# Side-chain chemistry at a nanobody interface with a bacterial cyclic nucleotide-binding domain

A surface rich in carboxylates poses a chemical problem, because each charged group that a binder covers loses some of its water and needs a polar partner in exchange. The site considered here, on a bacterial cyclic nucleotide-binding domain-containing protein, is such a surface, with acidic residues spread over loops and helices among some nonpolar side chains and an arginine. The binder is a 112-residue nanobody. All structures and effects on binding are computed predictions, not measurements.

Target sequence: MKQELGLLHYLDAAEVDQIGCYFARRVATEGEVLWQEGDPCDYLAFITAGRIEVKKQTEFPGRQVIVGIYGPGSIAGELCIVDGEPRAVTAVAVEPTTLITLTRTELDRLLDEHPRVGGHFLQGILGRVSLRLRKSFDRLAELF

Starting nanobody: EVQLVESGGGLVQAGGSLRLSCVASGIISSRSIMAWYRQPPGNERDWVATIPGGIGRYADSVKGRFTVSRDNAKNTLYLQMNSLEPEDTATYYCWDSSNSIWGQGTLVTVSS

Numbering is sequential along each chain and follows no antibody scheme. Initially, the binder's CDR1 loop lies against target Val82, Gly84, Arg104, Leu111 and Asp112. CDR2 meets the target's Asp83 to Glu85, while CDR3 reaches across target Pro40, Asp42, Arg104, Thr105 and Asp108. Framework aromatics rest on target Pro40, Glu85 and Pro86. All mutations are in the binder, and each mutant is built on and compared with the running best, which begins as the starting nanobody.

## 1. Mutant at positions 52 and 57

Two CDR2 mutations are combined: proline 52 to leucine and arginine 57 to threonine. Both original residues contact target Asp83, and the arginine also forms a salt bridge with target Glu85. As I read the prediction, the pair is a loss for binding and is set aside. The mutant cannot be placed reliably on the target. Removing the charge pair is a plausible cause, though the leucine may contribute.

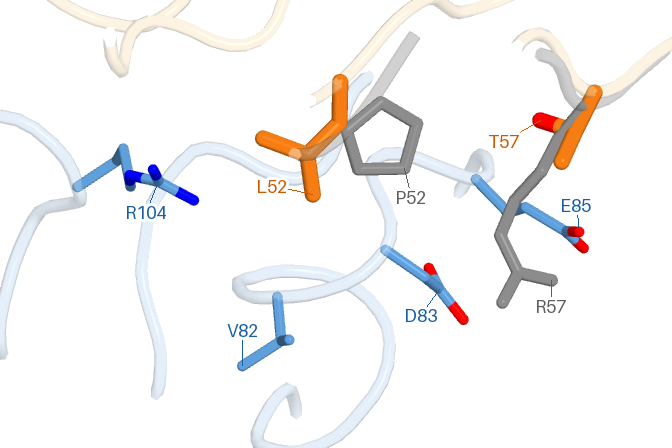
Proline 52 to leucine and arginine 57 to threonine near target Val82, Asp83, Glu85 and Arg104, with old side chains gray, new ones orange and target residues blue. Each close-up shows one of several predicted models, with close polar atoms joined by dashes; the text follows the consensus of the predictions, so the two can differ.

## 2. Mutant at position 52

The only mutation is proline 52 to glutamate, replacing the ring that rests on target Asp83. Its predicted effect is a much looser hold on the target, so proline stays. No dependable binding geometry emerges. A carboxylate placed beside the target's aspartate would probably be repelled.

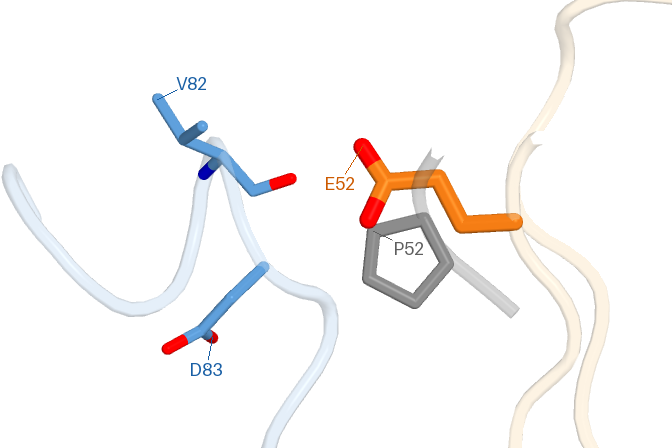
Proline 52 to glutamate, with target Val82 and Asp83.

## 3. Mutant at positions 50 and 57

Here threonine 50 to histidine accompanies arginine 57 to valine. The CDR2 threonine sits against target Gly84 and hydrogen bonds to its backbone, while the arginine spans target Asp83 and Glu85. It would seem that the pair leaves predicted affinity lower, and it is dropped. The histidine bonds to the backbone of both target Asp83 and Gly84, but the valine only grazes Glu85. Binder Ile33, Trp47 and Pro52 also lose contacts, so the added hydrogen bonding apparently fails to repay the disruption.

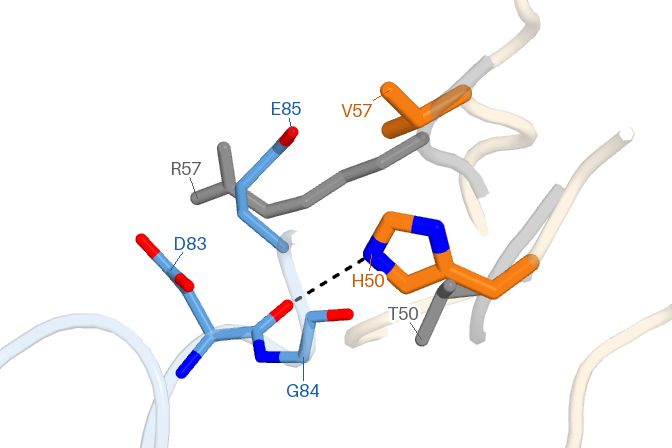
Threonine 50 to histidine and arginine 57 to valine, with target Asp83, Gly84 and Glu85.

## 4. Mutant at positions 33 and 50

This mutant joins isoleucine 33 to leucine with threonine 50 to glutamate. The CDR1 isoleucine contacts target Val82, Gly84 and Arg104, and the threonine bonds to the same glycine. When introduced into this binder, the pair is predicted to impair binding severely and is rejected. The modelled arrangement becomes unreliable. Glutamate brings negative charge toward an acidic loop, although leucine's different branching could also matter.

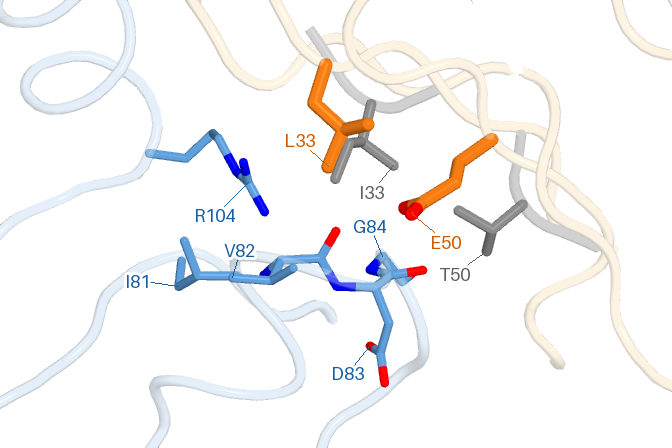
Isoleucine 33 to leucine and threonine 50 to glutamate, with target Ile81 to Gly84 and Arg104.

## 5. Mutant at positions 29, 32 and 57

The mutations are serine 29 to alanine, serine 32 to threonine and arginine 57 to tryptophan. In CDR1, Ser29 has no lasting contact and Ser32 only brushes target Arg104 and Asp108, whereas the arginine pairs with target Glu85. To my eye, the set is a large predicted loss for binding, and the running best stands. The docking is uncertain. Exchanging a cation for a bulky neutral ring seems the likeliest cause, but it is not tested separately.

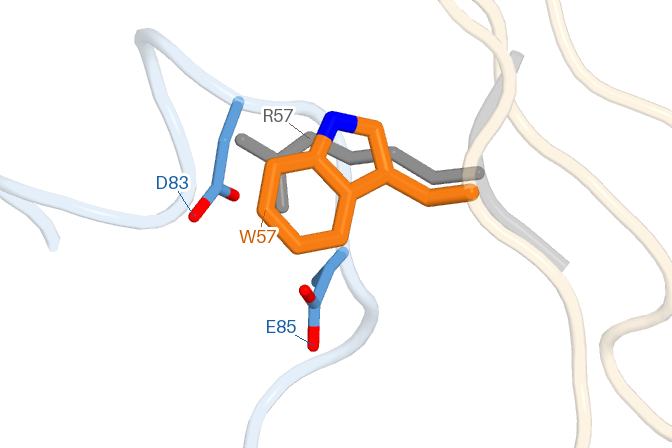
Arginine 57 to tryptophan, with target Asp83 and Glu85.

## 6. Mutant at positions 52 and 99

Proline 52 to phenylalanine is paired with asparagine 99 to serine. The proline lies on target Asp83, and the CDR3 asparagine skims target Thr105. The modelled grip on the target is looser, and neither mutation is kept. The phenylalanine scarcely reaches target Val82, while the serine remains as peripheral as its predecessor. Binder Arg31 leaves target Leu111 and binder Ser97 leaves target Arg104, suggesting a small shift of the whole nanobody.

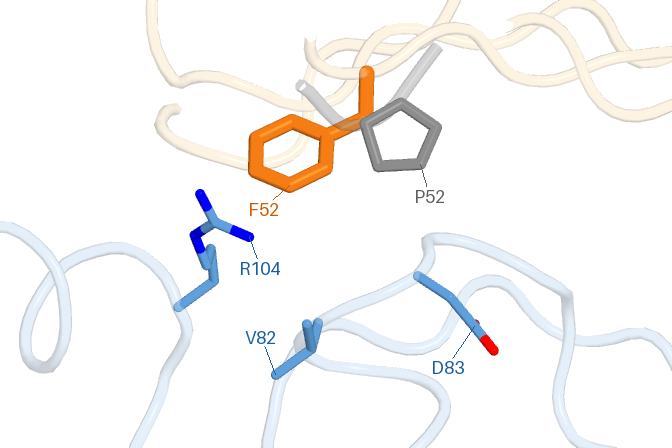
Proline 52 to phenylalanine, with target Val82, Asp83 and Arg104.

## 7. Mutant at positions 32, 57 and 100

This set comprises serine 32 to aspartate, arginine 57 to serine and serine 100 to arginine. Ser32 lies at the fringe of target Arg104 and Asp108, Arg57 bridges to target Glu85, and Ser100 in CDR3 hydrogen bonds to target Asp42. These mutations appear to leave computed affinity far lower and are discarded. No trustworthy complex results. Adding an arginine near one acidic residue evidently does not ensure compensation for removing it from another, at least with a new aspartate present.

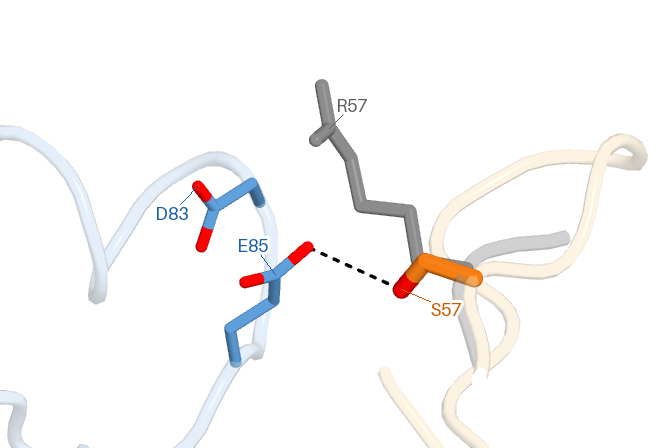
Arginine 57 to serine, with target Asp83 and Glu85.

## 8. Mutant at positions 50, 52 and 57

CDR2 receives threonine 50 to tyrosine, proline 52 to aspartate and arginine 57 to serine. The original residues together cover target Asp83, Gly84 and Glu85. In this binder, the combination greatly impairs predicted binding and goes no further. Its position on the target is unresolved. Added bulk, added negative charge and the missing salt bridge are all possible causes.

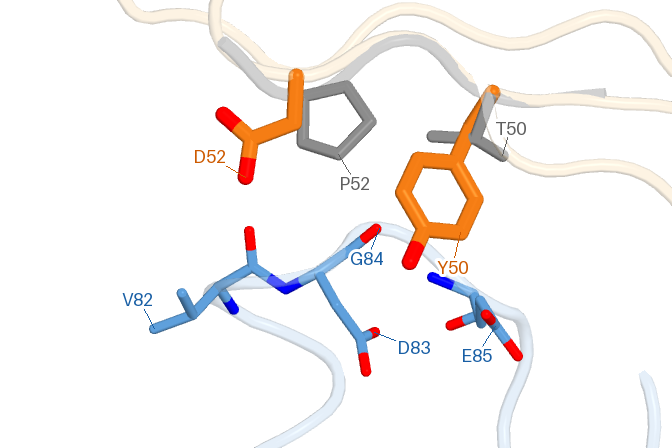
Threonine 50 to tyrosine and proline 52 to aspartate, laid onto the earlier design's pose, with target Val82 to Glu85.

## 9. Mutant at position 52

Proline 52 to phenylalanine now appears alone, again replacing the contact with target Asp83. I read the result as a predicted loss for binding, so proline is retained. The aromatic ring settles against target Val82, but binder Arg57 loses target Asp83 and binder Ser97 loses target Arg104. The ring may be too large to fit without displacing other contacts.

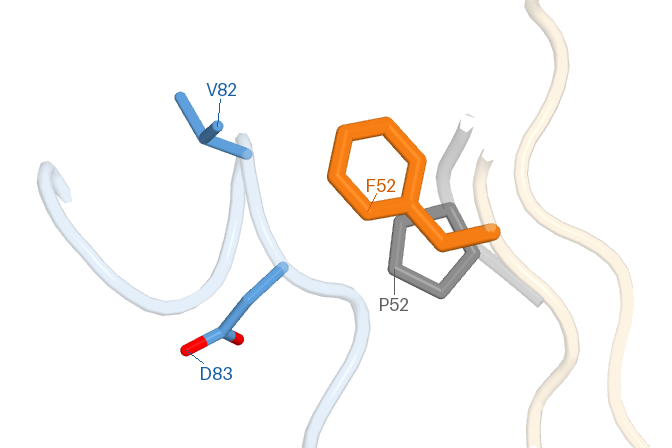
Proline 52 to phenylalanine, with target Val82 and Asp83.

## 10. Mutant at position 50

The mutation is threonine 50 to serine, which removes a methyl group from the residue bonded to the backbone of target Gly84. The computed hold on the target is tighter, and this mutant becomes the running best. Serine preserves both the hydrogen bond and the close contact with the glycine. These unchanged contacts do not explain the gain, though a smaller side chain may sit more easily against the backbone.

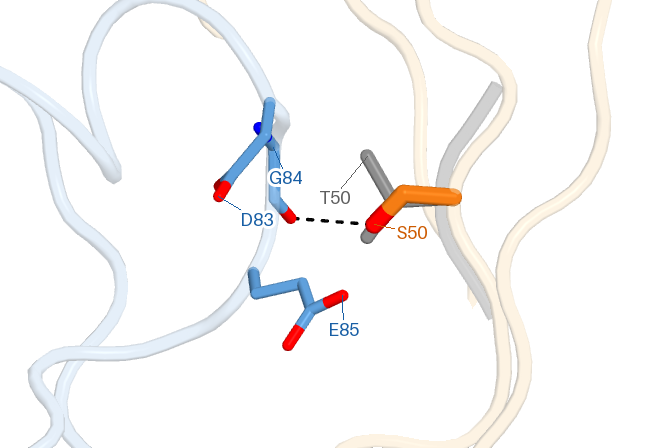
Threonine 50 to serine, with target Asp83, Gly84 and Glu85.

## 11. Mutant at positions 97 and 98

CDR3 carries serine 97 to glycine and serine 98 to arginine. Ser97 now lightly touches target Arg104 and Thr105, while Ser98 makes a backbone hydrogen bond with Thr105 and also bonds to target Asp108. It would seem that the pair leaves predicted affinity much lower, and both serines stay. The arginine keeps the backbone bond and forms a salt bridge with Asp108, the glycine makes only glancing contacts, and binder Arg31 loses target Leu111. This hardly accounts for so large a decline. Glycine may loosen the loop, or arginine may crowd it.

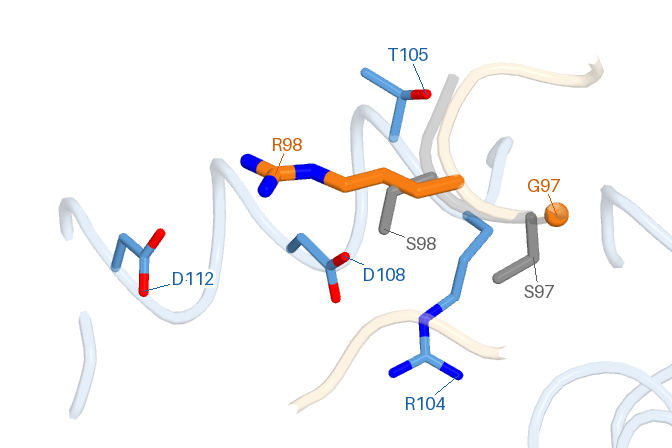
Serine 97 to glycine and serine 98 to arginine, with target Arg104, Thr105, Asp108 and Asp112.

## 12. Mutant at positions 50 and 57

Serine 50 to threonine is combined with arginine 57 to threonine. The serine bonds to target Gly84, and the arginine contacts target Asp83 and Glu85. Once introduced, the pair is expected to impair binding and is not adopted. Thr50 keeps the hydrogen bond, but Thr57 hardly reaches target Glu85 and binder Pro52 slips off target Asp83. The lost salt bridge probably adds to the cost of undoing the serine mutation.

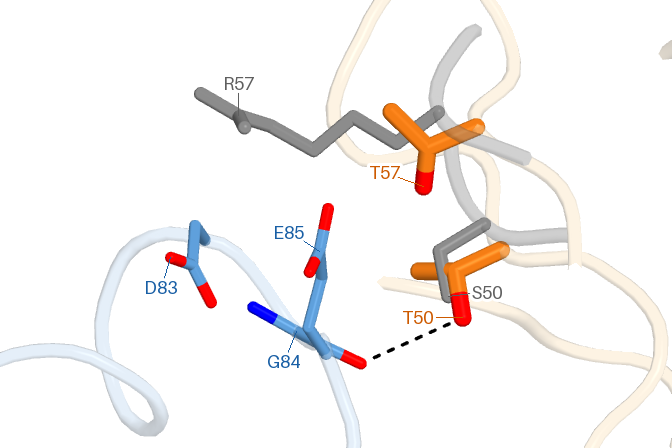
Serine 50 to threonine and arginine 57 to threonine, with target Asp83, Gly84 and Glu85.

## 13. Mutant at positions 52 and 57

Proline 52 to valine comes with arginine 57 to lysine. Both outgoing residues touch target Asp83, and the arginine pairs with target Glu85. The way I see it, this is a predicted gain for binding, and both mutations enter the running best. Valine maintains the Asp83 contact, while lysine gives up its own but keeps the salt bridge. Binder Ser97 gains a backbone hydrogen bond with target Thr105, although binder Ile33 loses target Val82 and binder Ser98 loses its bond to target Asp108. Preserving compact size and positive charge may allow a better seating, but neither mutation can be credited alone.

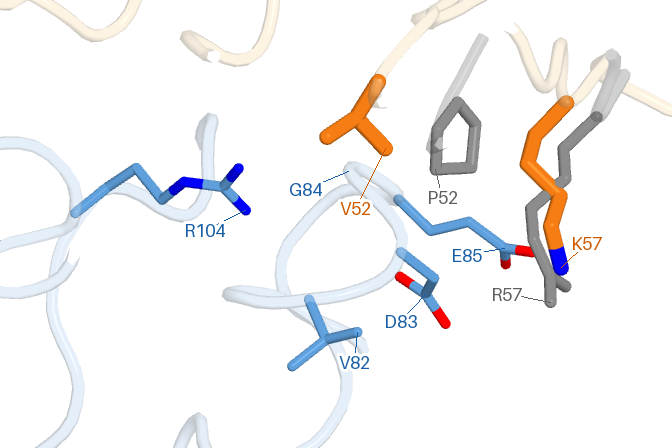
Proline 52 to valine and arginine 57 to lysine, with target Val82 to Glu85 and Arg104.

## 14. Mutant at position 50

Serine 50 to threonine is examined by itself, at the hydrogen bond to target Gly84. The predicted effect is a looser hold, so serine remains. Threonine makes the same local contacts, and binder Ser98 regains target Asp108. However, binder Trp47 leaves target Glu85 and binder Ser97 loses its bond to target Thr105. Serine is thus preferred in two backgrounds, consistent with limited room for the methyl group.

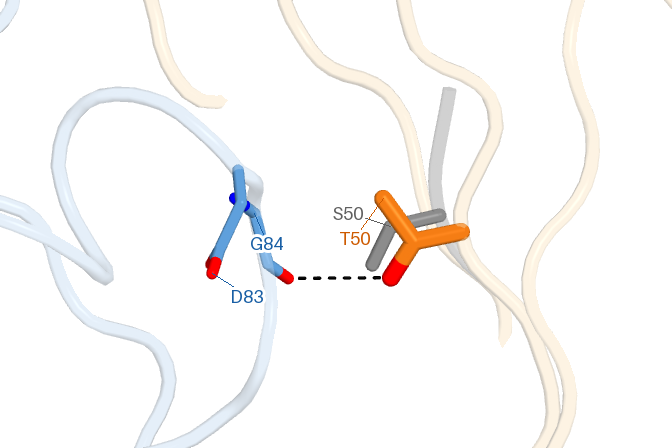
Serine 50 to threonine, with target Asp83 and Gly84.

## 15. Mutant at positions 50 and 98

Serine 50 to threonine is joined by serine 98 to glutamate. The serines bond to target Gly84 and Thr105, respectively. The pair appears to leave modelled affinity far lower and is abandoned. Both hydrogen bonds survive, but binder Ser97 detaches from target Arg104 and Thr105. Since threonine alone costs less, glutamate probably adds a penalty, perhaps through repulsion from target Asp108.

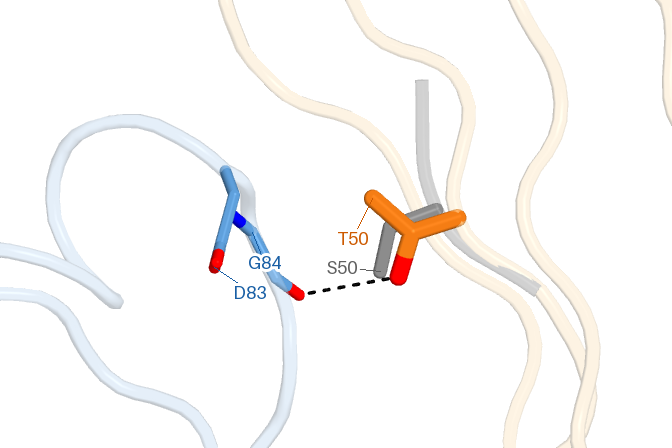
Serine 50 to threonine, with target Asp83 and Gly84.

## 16. Mutant at positions 29, 31 and 100

The mutations are serine 29 to tyrosine, arginine 31 to methionine and serine 100 to tyrosine. Ser29 grazes target Asp108, and Ser100 bonds to target Asp42. Arg31 in CDR1 makes a backbone hydrogen bond with target Arg104 and a salt bridge with target Asp112. In this binder, the set is predicted to impair binding heavily and is rejected. No convincing placement is found. Methionine cannot maintain the salt bridge, and either tyrosine might be too bulky.

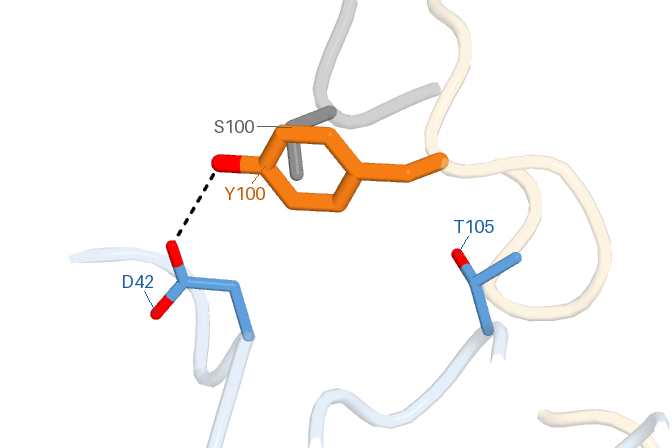
Serine 100 to tyrosine, with target Asp42 and Thr105.

## 17. Mutant at positions 57, 98 and 99

This mutant combines lysine 57 to arginine, serine 98 to threonine and asparagine 99 to glutamine. The lysine pairs with target Glu85, the serine has a backbone bond with target Thr105, and the asparagine brushes that threonine. I take the set to be a predicted gain for binding, and it becomes the running best. Arginine keeps the salt bridge and also covers target Asp83, which binder Val52 relinquishes. Thr98 retains the backbone bond, while Gln99 has no persistent contact. Arginine's broader charged group may suit the acidic loop, but the contributions are not separable.

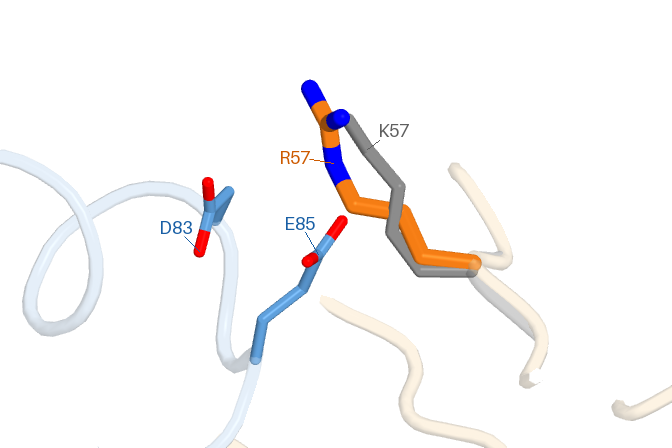
Lysine 57 to arginine, with target Asp83 and Glu85.

## 18. Mutant at positions 32, 33 and 50

Serine 32 to methionine accompanies isoleucine 33 to leucine and serine 50 to leucine. Ser32 has no steady partner, Ile33 lies against target Ile81, Gly84 and Arg104, and Ser50 bonds to that glycine. The computed hold is much looser, and the running best is unchanged. The complex is no longer well defined. Leucine at 50 removes a hydroxyl and adds bulk where even a methyl seems unwelcome, though the CDR1 mutations may share responsibility.

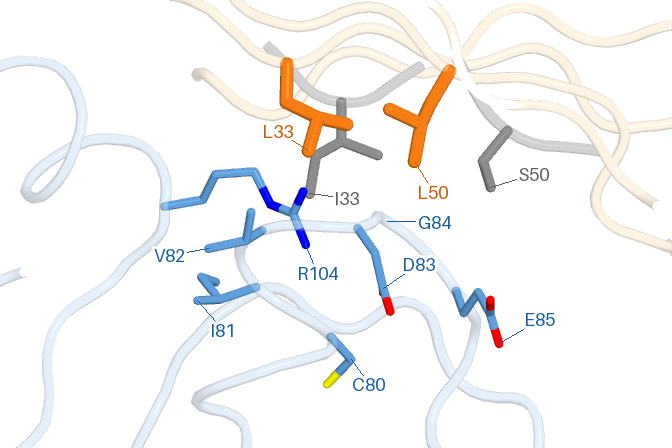
Isoleucine 33 to leucine and serine 50 to leucine, with target Cys80 to Glu85 and Arg104.

## What the target asks of a binder

The best design overall is mutant 17, which has a confidently modelled interface and is predicted to bind far better than the starting nanobody. It differs from the start by threonine 50 to serine, proline 52 to valine, serine 98 to threonine and asparagine 99 to glutamine.

Final sequence: EVQLVESGGGLVQAGGSLRLSCVASGIISSRSIMAWYRQPPGNERDWVASIVGGIGRYADSVKGRFTVSRDNAKNTLYLQMNSLEPEDTATYYCWDSTQSIWGQGTLVTVSS

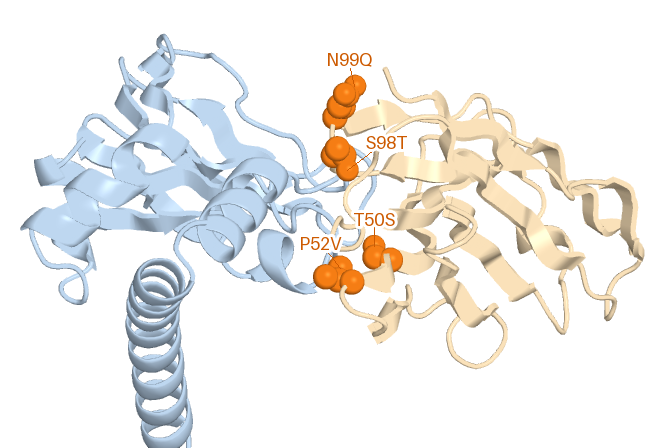
The final complex, with the target pale blue, the binder pale orange and side chains that differ from the start as orange spheres.

Along the target's Asp83 to Glu85 loop, the predictions favor a small hydroxyl at binder position 50, a compact nonpolar residue at 52 and a cation at 57. The preference for serine at 50 is the best isolated result. Every mutant without a positive charge at 57 fares worse, though each carries other mutations.

Elsewhere, the favored designs keep binder Arg31 paired with target Asp112, and binder Ile33 against target Ile81, Gly84 and Arg104. Small polar residues at binder positions 98 and 100 bond to target Thr105 and Asp42. Binder Tyr37, Trp95 and Trp102 surround target Pro40, and binder Trp47 covers target Glu85 and Pro86, but these aromatics are never varied.

The predictions argue against new carboxylates facing this acidic surface, most directly at binder position 52, and against bulky side chains at 50 or 52. They favor modest mutations that preserve the existing polar partners, since a new hydrogen bond or salt bridge does not by itself ensure better modelled binding.